# Reading a nanobody interface on Meloidogyne glycine cleavage system H protein

The target, glycine cleavage system H protein: MFRSIRALNATICPTLNSNWTLQRIAQNERNCFRQFSFTSKVEDRYYTKKHEWIELEKHVKGEIGTVGITDFAQQSLGDVVYVELPEVGTKLAKDDTAGAIESVKAASDLYSPMTGEVVELNAEVQDKPQLVNKSCFEKGWLYKLKIVDPSELSQLMDEKTYEEYEASESNS

The starting nanobody: EVQLVESGGGLVQPGRSLTLSCAASGFTVSSYFMGWYRQAPGKQRELVAAIAGGRTGYADSVKGRFTISRDNAKNSIYLQMNSLRPEDTALYYCAAREKPETDYYWGQGTQVTVSS

This is the structural model for those sequences.
Amino acid sequence: MFRSIRALNATICPTLNSNWTLQRIAQNERNCFRQFSFTSKVEDRYYTKKHEWIELEKHVKGEIGTVGITDFAQQSLGDVVYVELPEVGTKLAKDDTAGAIESVKAASDLYSPMTGEVVELNAEVQDKPQLVNKSCFEKGWLYKLKIVDPSELSQLMDEKTYEEYEASESNS
Amino acid sequence: EVQLVESGGGLVQPGRSLTLSCAASGFTVSSYFMGWYRQAPGKQRELVAAIAGGRTGYADSVKGRFTISRDNAKNSIYLQMNSLRPEDTALYYCAAREKPETDYYWGQGTQVTVSS
Repeated sequence: MFRSIRALNATICPTLNSNWTLQRIAQNERNCFRQFSFTSKVEDRYYTKKHEWIELEKHVKGEIGTVGITDFAQQSLGDVVYVELPEVGTKLAKDDTAGAIESVKAASDLYSPMTGEVVELNAEVQDKPQLVNKSCFEKGWLYKLKIVDPSELSQLMDEKTYEEYEASESNS
Repeated sequence: EVQLVESGGGLVQPGRSLTLSCAASGFTVSSYFMGWYRQAPGKQRELVAAIAGGRTGYADSVKGRFTISRDNAKNSIYLQMNSLRPEDTALYYCAAREKPETDYYWGQGTQVTVSS
């Protein structure tokens, strides 16, 4: 769910009649990925209730993780017009406001998934905000964060837990 | 007190151009997120162009036709609308906010009607 809608009206209600189809498609894709995946280079993705993600490989202090928003979030926002990112060198505590995303129908704050320091921004997304919609997990990443406390990962959701959270939020 | 006053709307033929202006008072436009929103009858208000710091952003429906700009000396923003289409007919609002999480300030709106 959006954290605080900046636009006067958060009018999106997910009413898609094929919700079971989307869930089954996602489940089938997951099964296909398990069949074809090799784990020679493993990055784990963790999620927040604010629909942000962070990808980490080693889960250690000082590791640089990549941060973005989920497919659910970019769909809920609609066409992204502008992305406000934190400056390189900014120190963020977990859940601090890191920036904002403005879309044609909604505005949403970005929150840091973990405590750390911003070390890189995605300049391509600043120039082409629609990458957030078209490639939210790959080209549409937002910033990179050098984490300071890996124990915070226990407060984040893995992919399975996030999918359950997402499904329960859609039904309420 | 913060005020936003839009002007420049009117009736124009398809393919023509208009420039909207938004004069701001009570804050410095260069320090705020500024945007142009529009609302067609029976539709939701939508963001069409935004400017903050040195960057601009546009909705796909207006990209290449509309240009947002800022004049710090006049404490104003503008929307240059070229190649207007009937679908651009709407009430256009200037909007401003100071920081993420803060509410927007809104102008009264200026009507743009694109019709033969």

The site centres on target strands that present V81 and Y82 alongside the acidic E84 and E102, bordered by a loop carrying V104 and a helix carrying Q126. The nanobody meets it with all three CDRs and part of its framework. Numbering runs sequentially along each chain, with no antibody scheme applied.

All structures and outcomes here are predictions, with no measured affinities behind them. Each variant is compared with the working design, the best so far, which is initially the starting nanobody.

## Around the target's glutamates and Y82

R97->H, in CDR3, scores far below the working design. The arginine forms salt bridges with target E84 and E102, whereas the histidine variant has no reliable placement. A shorter, mostly neutral side chain probably cannot serve this acidic pair.

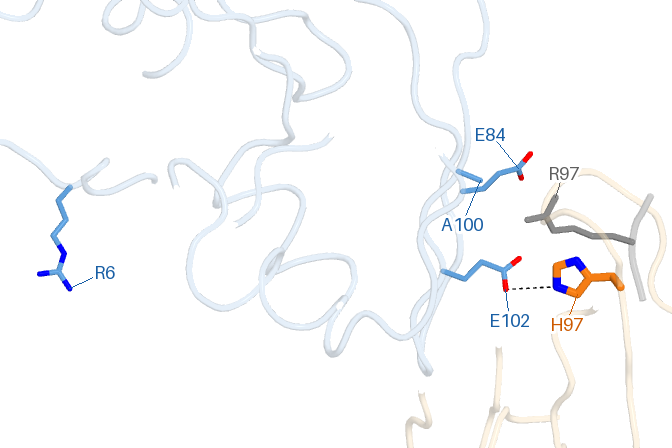
R97->H near target E84 and E102, with the old side chain gray, the new one orange and target residues blue. Here and below, any dashes link polar atoms that lie close in one sampled model; only those that persist from model to model count as bonds in the text.

F33->R/T102->E comes out far behind in the prediction. Binder F33, in CDR1, rests against target Y82 and E102, while binder T102 has no lasting contact. The variant's pose is uncertain. Lost aromatic packing is a plausible cause, but the substitutions cannot be judged separately.

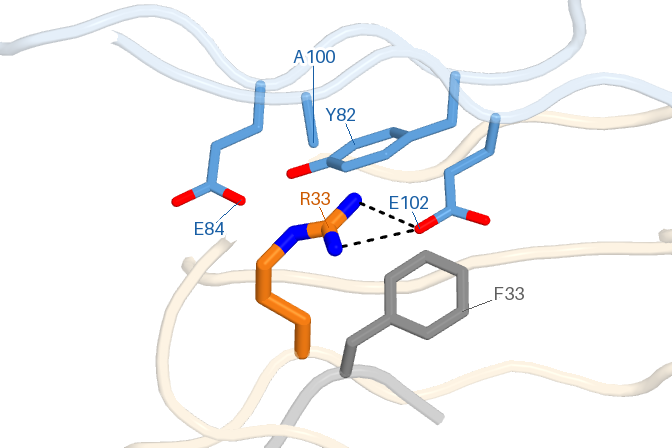
F33->R beside target Y82, E84 and E102.

R55->S, in CDR2, is predicted to be very harmful. The arginine hydrogen-bonds to target Y82 and lies against Q126. Serine probably lacks the reach to do either, and no dependable complex emerges.

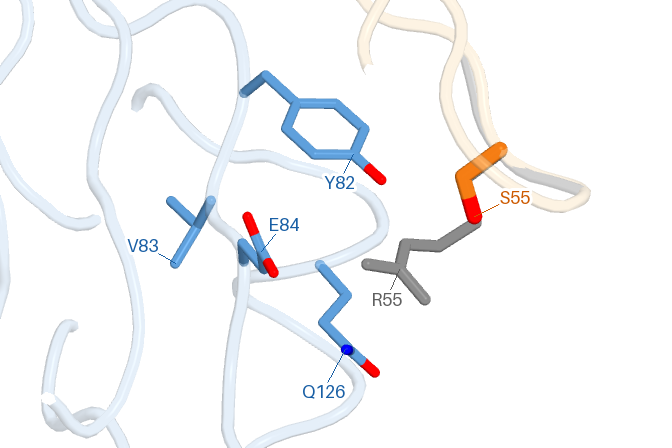
R55->S laid onto the earlier pose, near target Y82 and Q126.

## Along CDR3

With T102->M, predicted affinity is much lower. This binder threonine has no steady partner on the target, yet methionine leaves the docking unresolved. The contacts do not explain why.

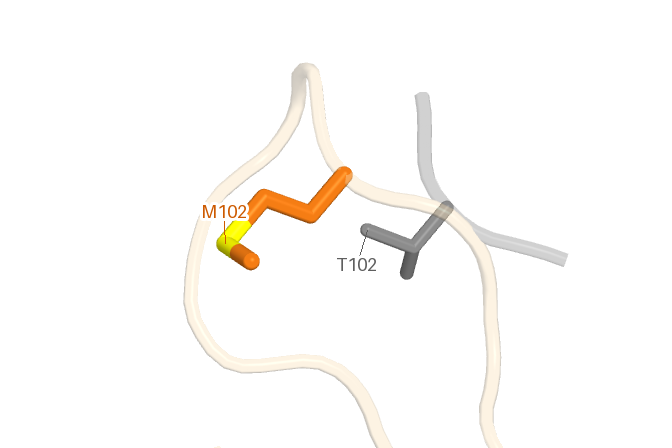
T102->M, with no target residue close enough to be drawn.

R97->V is far inferior by the score. Valine offers no charge to replace the salt bridges to target E84 and E102, which may be why the nanobody finds no convincing position.

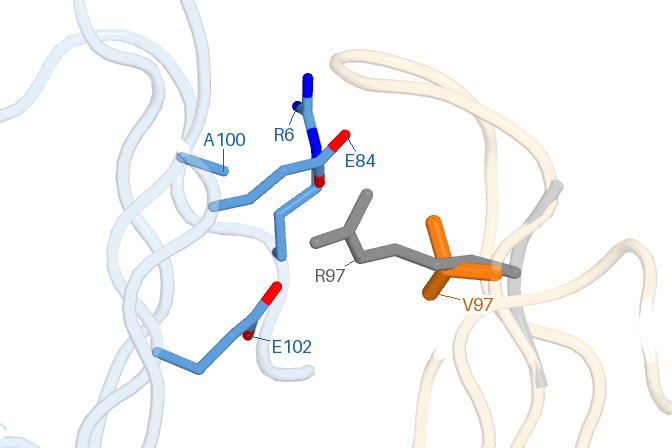
R97->V laid onto the earlier pose, near target E84 and E102.

R97->K/P100->Y scores far below the working design. It alters both the salt-bridging arginine and the proline that fits against target E84, G99 and A100, and its own contacts are uncertain. Lysine keeps the charge but lacks arginine's broad hydrogen-bonding tip, and tyrosine is much bulkier than proline. Either could be responsible.

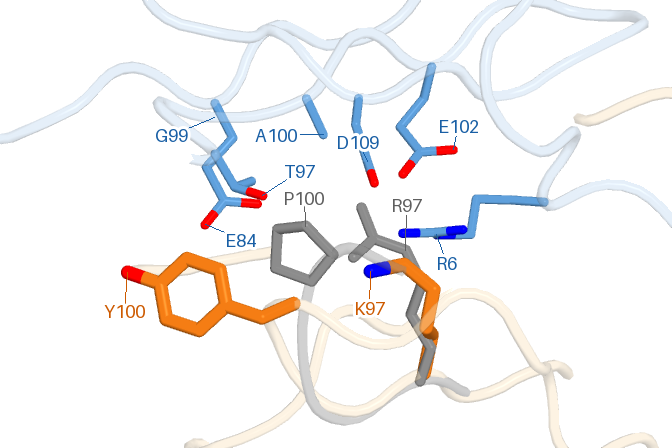
R97->K/P100->Y laid onto the earlier pose, near target E84, G99, A100 and E102.

Y104->W falls far behind in the prediction. The binder's tyrosine hydrogen-bonds to target E102, and the tryptophan variant cannot be placed with confidence. An aromatic ring alone is apparently not enough.

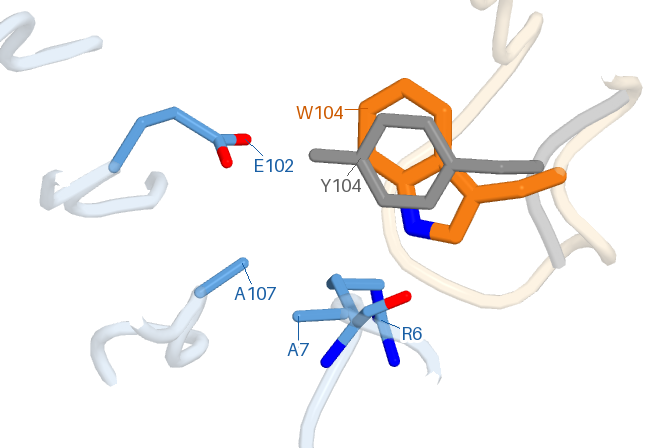
Y104->W laid onto the earlier pose, near target E102 and A107.

Y104->N is predicted to be strongly harmful. Asparagine can hydrogen-bond but may fall short of target E102, and the pose is again unresolved. Together, these variants suggest a need for a hydroxyl held at tyrosine's length.

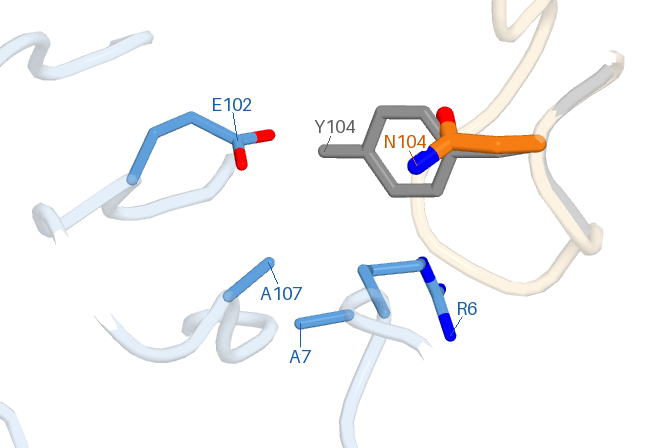
Y104->N laid onto the earlier pose, near target E102 and A107.

P100->N scores above the working design and replaces it. Proline's fit against target E84, G99 and A100 gives way to glancing contact with E84 and T97. The pose shifts, however, and binder R55 gains a hydrogen bond to target Q126, so the benefit may arise away from the substitution itself.

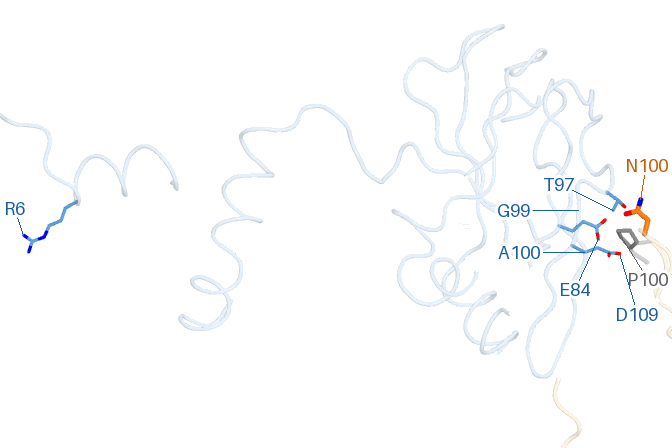
P100->N near target E84, T97, G99 and A100.

## Where the CDRs meet strand and helix

R97->H, now alongside N100, comes out far behind in the prediction. The arginine still pairs with target E84 and E102 in the shifted pose, and histidine again yields no trustworthy complex. The shift does not seem to relieve the need for those salt bridges.

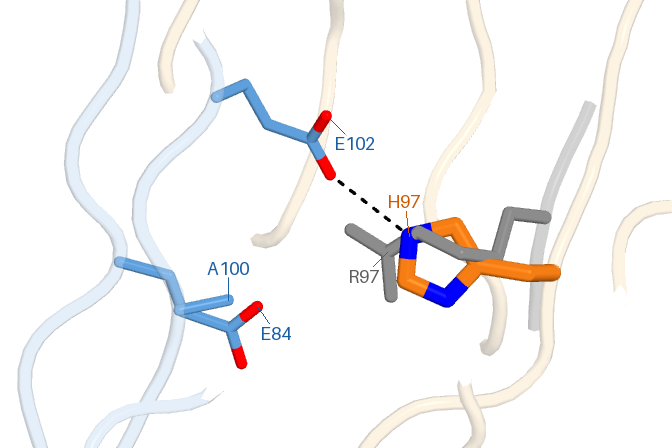
R97->H beside target E84, A100 and E102.

For R55->L, predicted affinity is far lower. In the working design, the arginine lies along target Q126, hydrogen-bonds to it and forms a salt bridge with D127. Leucine can make neither polar interaction, a likely reason its placement is uncertain.

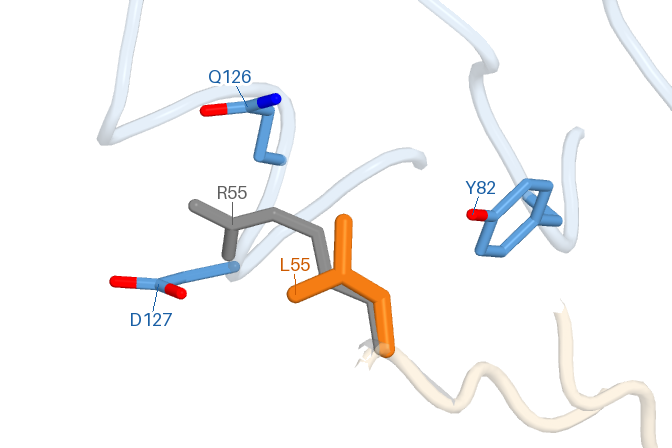
R55->L laid onto the earlier pose, near target Y82, Q126 and D127.

F33->Y is greatly inferior by the score. Phenylalanine sits against target Y82 and E102, and adding just a hydroxyl leaves no reliable pose. There may be no room for that group, or no partner to compensate for burying it.

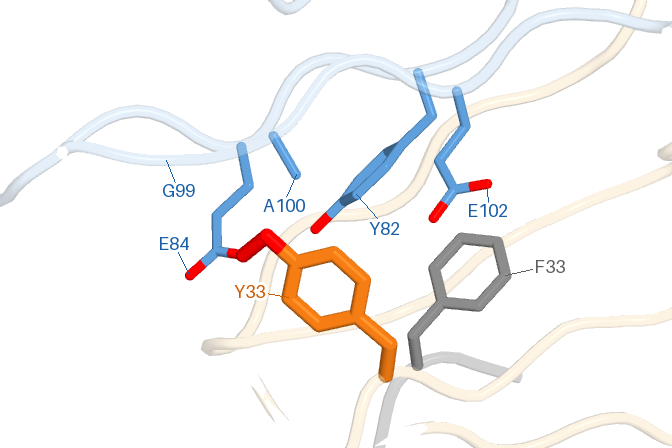
F33->Y beside target Y82, E84 and E102.

A50->V/R97->H scores far below the working design. Binder A50 only grazes target V81 and Y82, while R97 holds the glutamates, and the variant's contacts cannot be assigned. Since R97->H alone does similar damage, this says little about the valine.

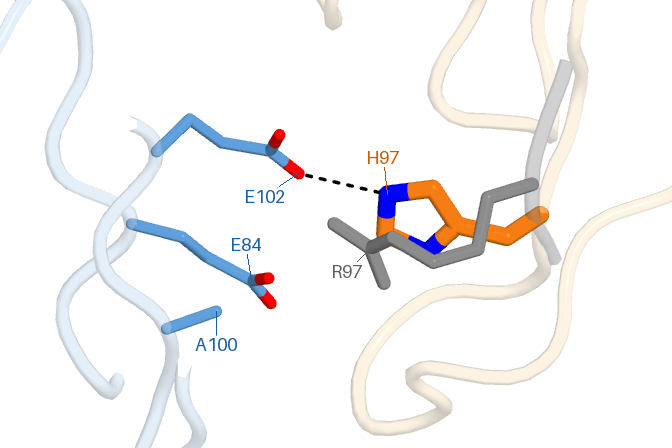
R97->H near target E84, A100 and E102.

## The CDR2 flank and the middle of CDR3

Y58->I/E101->G comes out ahead in the prediction, and both substitutions are carried forward. Binder Y58 brushes target V81, and isoleucine brushes V81 and Q130. Neither residue at binder position 101 makes a steady contact. Removing a negative charge near an acidic surface, or loosening the loop, could help, but the contacts do not settle the cause or divide the credit.

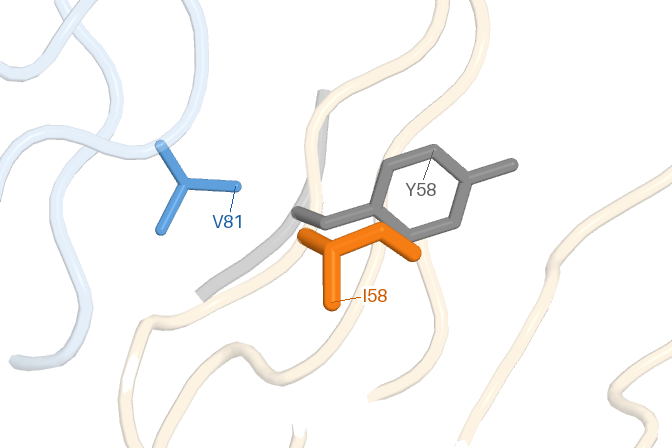
Y58->I beside target V81.

N100->P, a return to the starting residue, is superior by the score and joins the working design. Asparagine's backbone hydrogen bond to target E84 is exchanged for close packing against E84, G99 and A100. Elsewhere, binder Q44 gains a hydrogen bond to the backbone of target K105, binder R55 settles against target Y82, and the backbone of binder G101 hydrogen-bonds to target D109.

The earlier preference at position 100 has therefore reversed with I58 and G101 present. Perhaps a flexible glycine next door lets the rigid proline sit more comfortably.

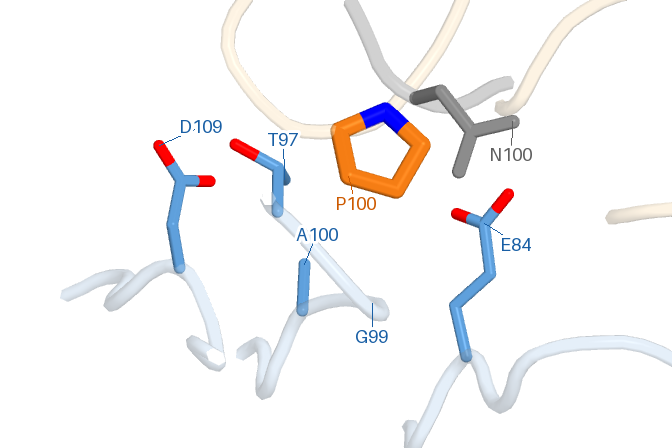
N100->P near target E84, G99, A100 and D109.

P100->R is predicted to be harmful. In place of proline's packing, arginine hydrogen-bonds through its backbone to target E84 and also bonds to the backbone of target T97. The contacts just gained by binder Q44, R55 and G101 disappear, which probably outweighs the new bonds.

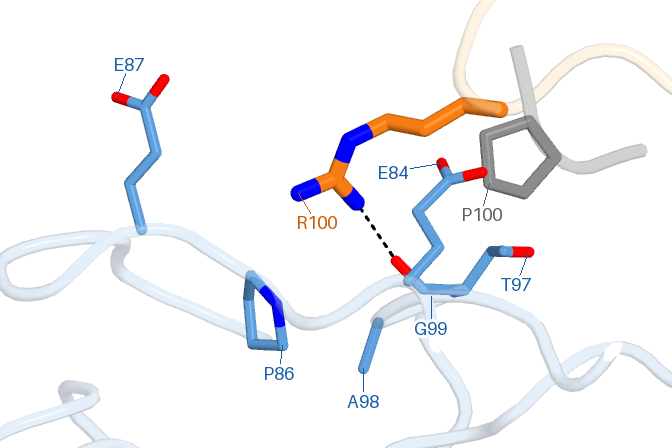
P100->R near target E84, T97 and G99, with the old binder laid onto the new pose.

R55->Q/P100->H scores below the working design. Glutamine stays against target Y82 and Q126 but loses the Q126 hydrogen bond and the D127 salt bridge, while histidine merely skims target E84. The pose shifts, bringing binder D60 against target D79 and binder K63 into a hydrogen bond with target Q130. Binder Q44 loses its bond to target K105, and target Y82 loses packing from binder A50 and the backbone bond from A52. Either substitution could drive this trade.

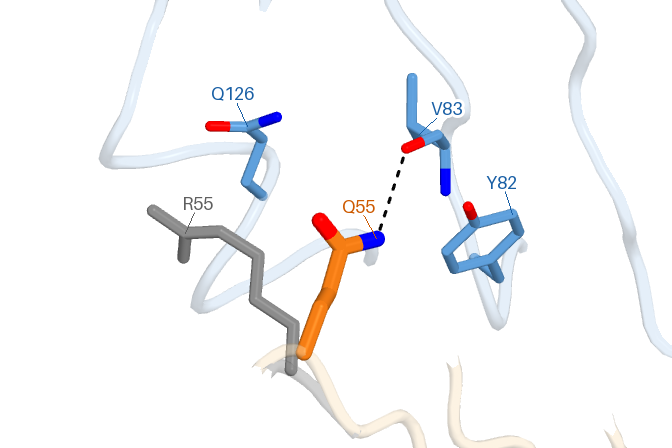
R55->Q near target Y82 and Q126, with the old binder laid onto the new pose.

## The whole interface

The best design overall differs from the start only by Y58->I/E101->G, yet scores far above it.

Its sequence: EVQLVESGGGLVQPGRSLTLSCAASGFTVSSYFMGWYRQAPGKQRELVAAIAGGRTGIADSVKGRFTISRDNAKNSIYLQMNSLRPEDTALYYCAAREKPGTDYYWGQGTQVTVSS

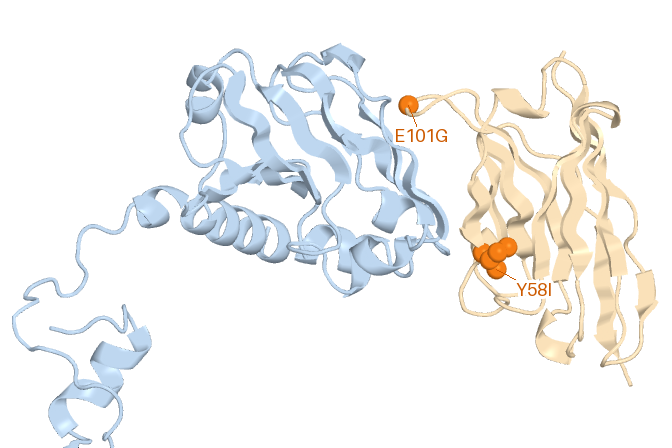
The final complex, with the target pale blue, the binder pale orange and side chains that differ from the start as orange spheres.

At the target's acidic pair, the predictions favor a long, positively charged R97 bridging E84 and E102, supported by the hydroxyl of binder Y104. Around target Y82 they favor the plain aromatic ring of binder F33, with the small A50 and A52 close by. Binder R55 supplies the length and charge to span target Y82, Q126 and D127. The framework contributes too: E46 and L47 lie against target V104, L47 bonds to it backbone to backbone, and Q44 reaches the backbone of target K105.

In CDR3, the favored arrangement is a compact P100 followed by G101, in a design that also carries I58 in CDR2. The predictions argue against shortening or neutralizing either interface arginine, adding polarity at F33, replacing Y104, or putting methionine at binder position 102 or a bulky residue at 100.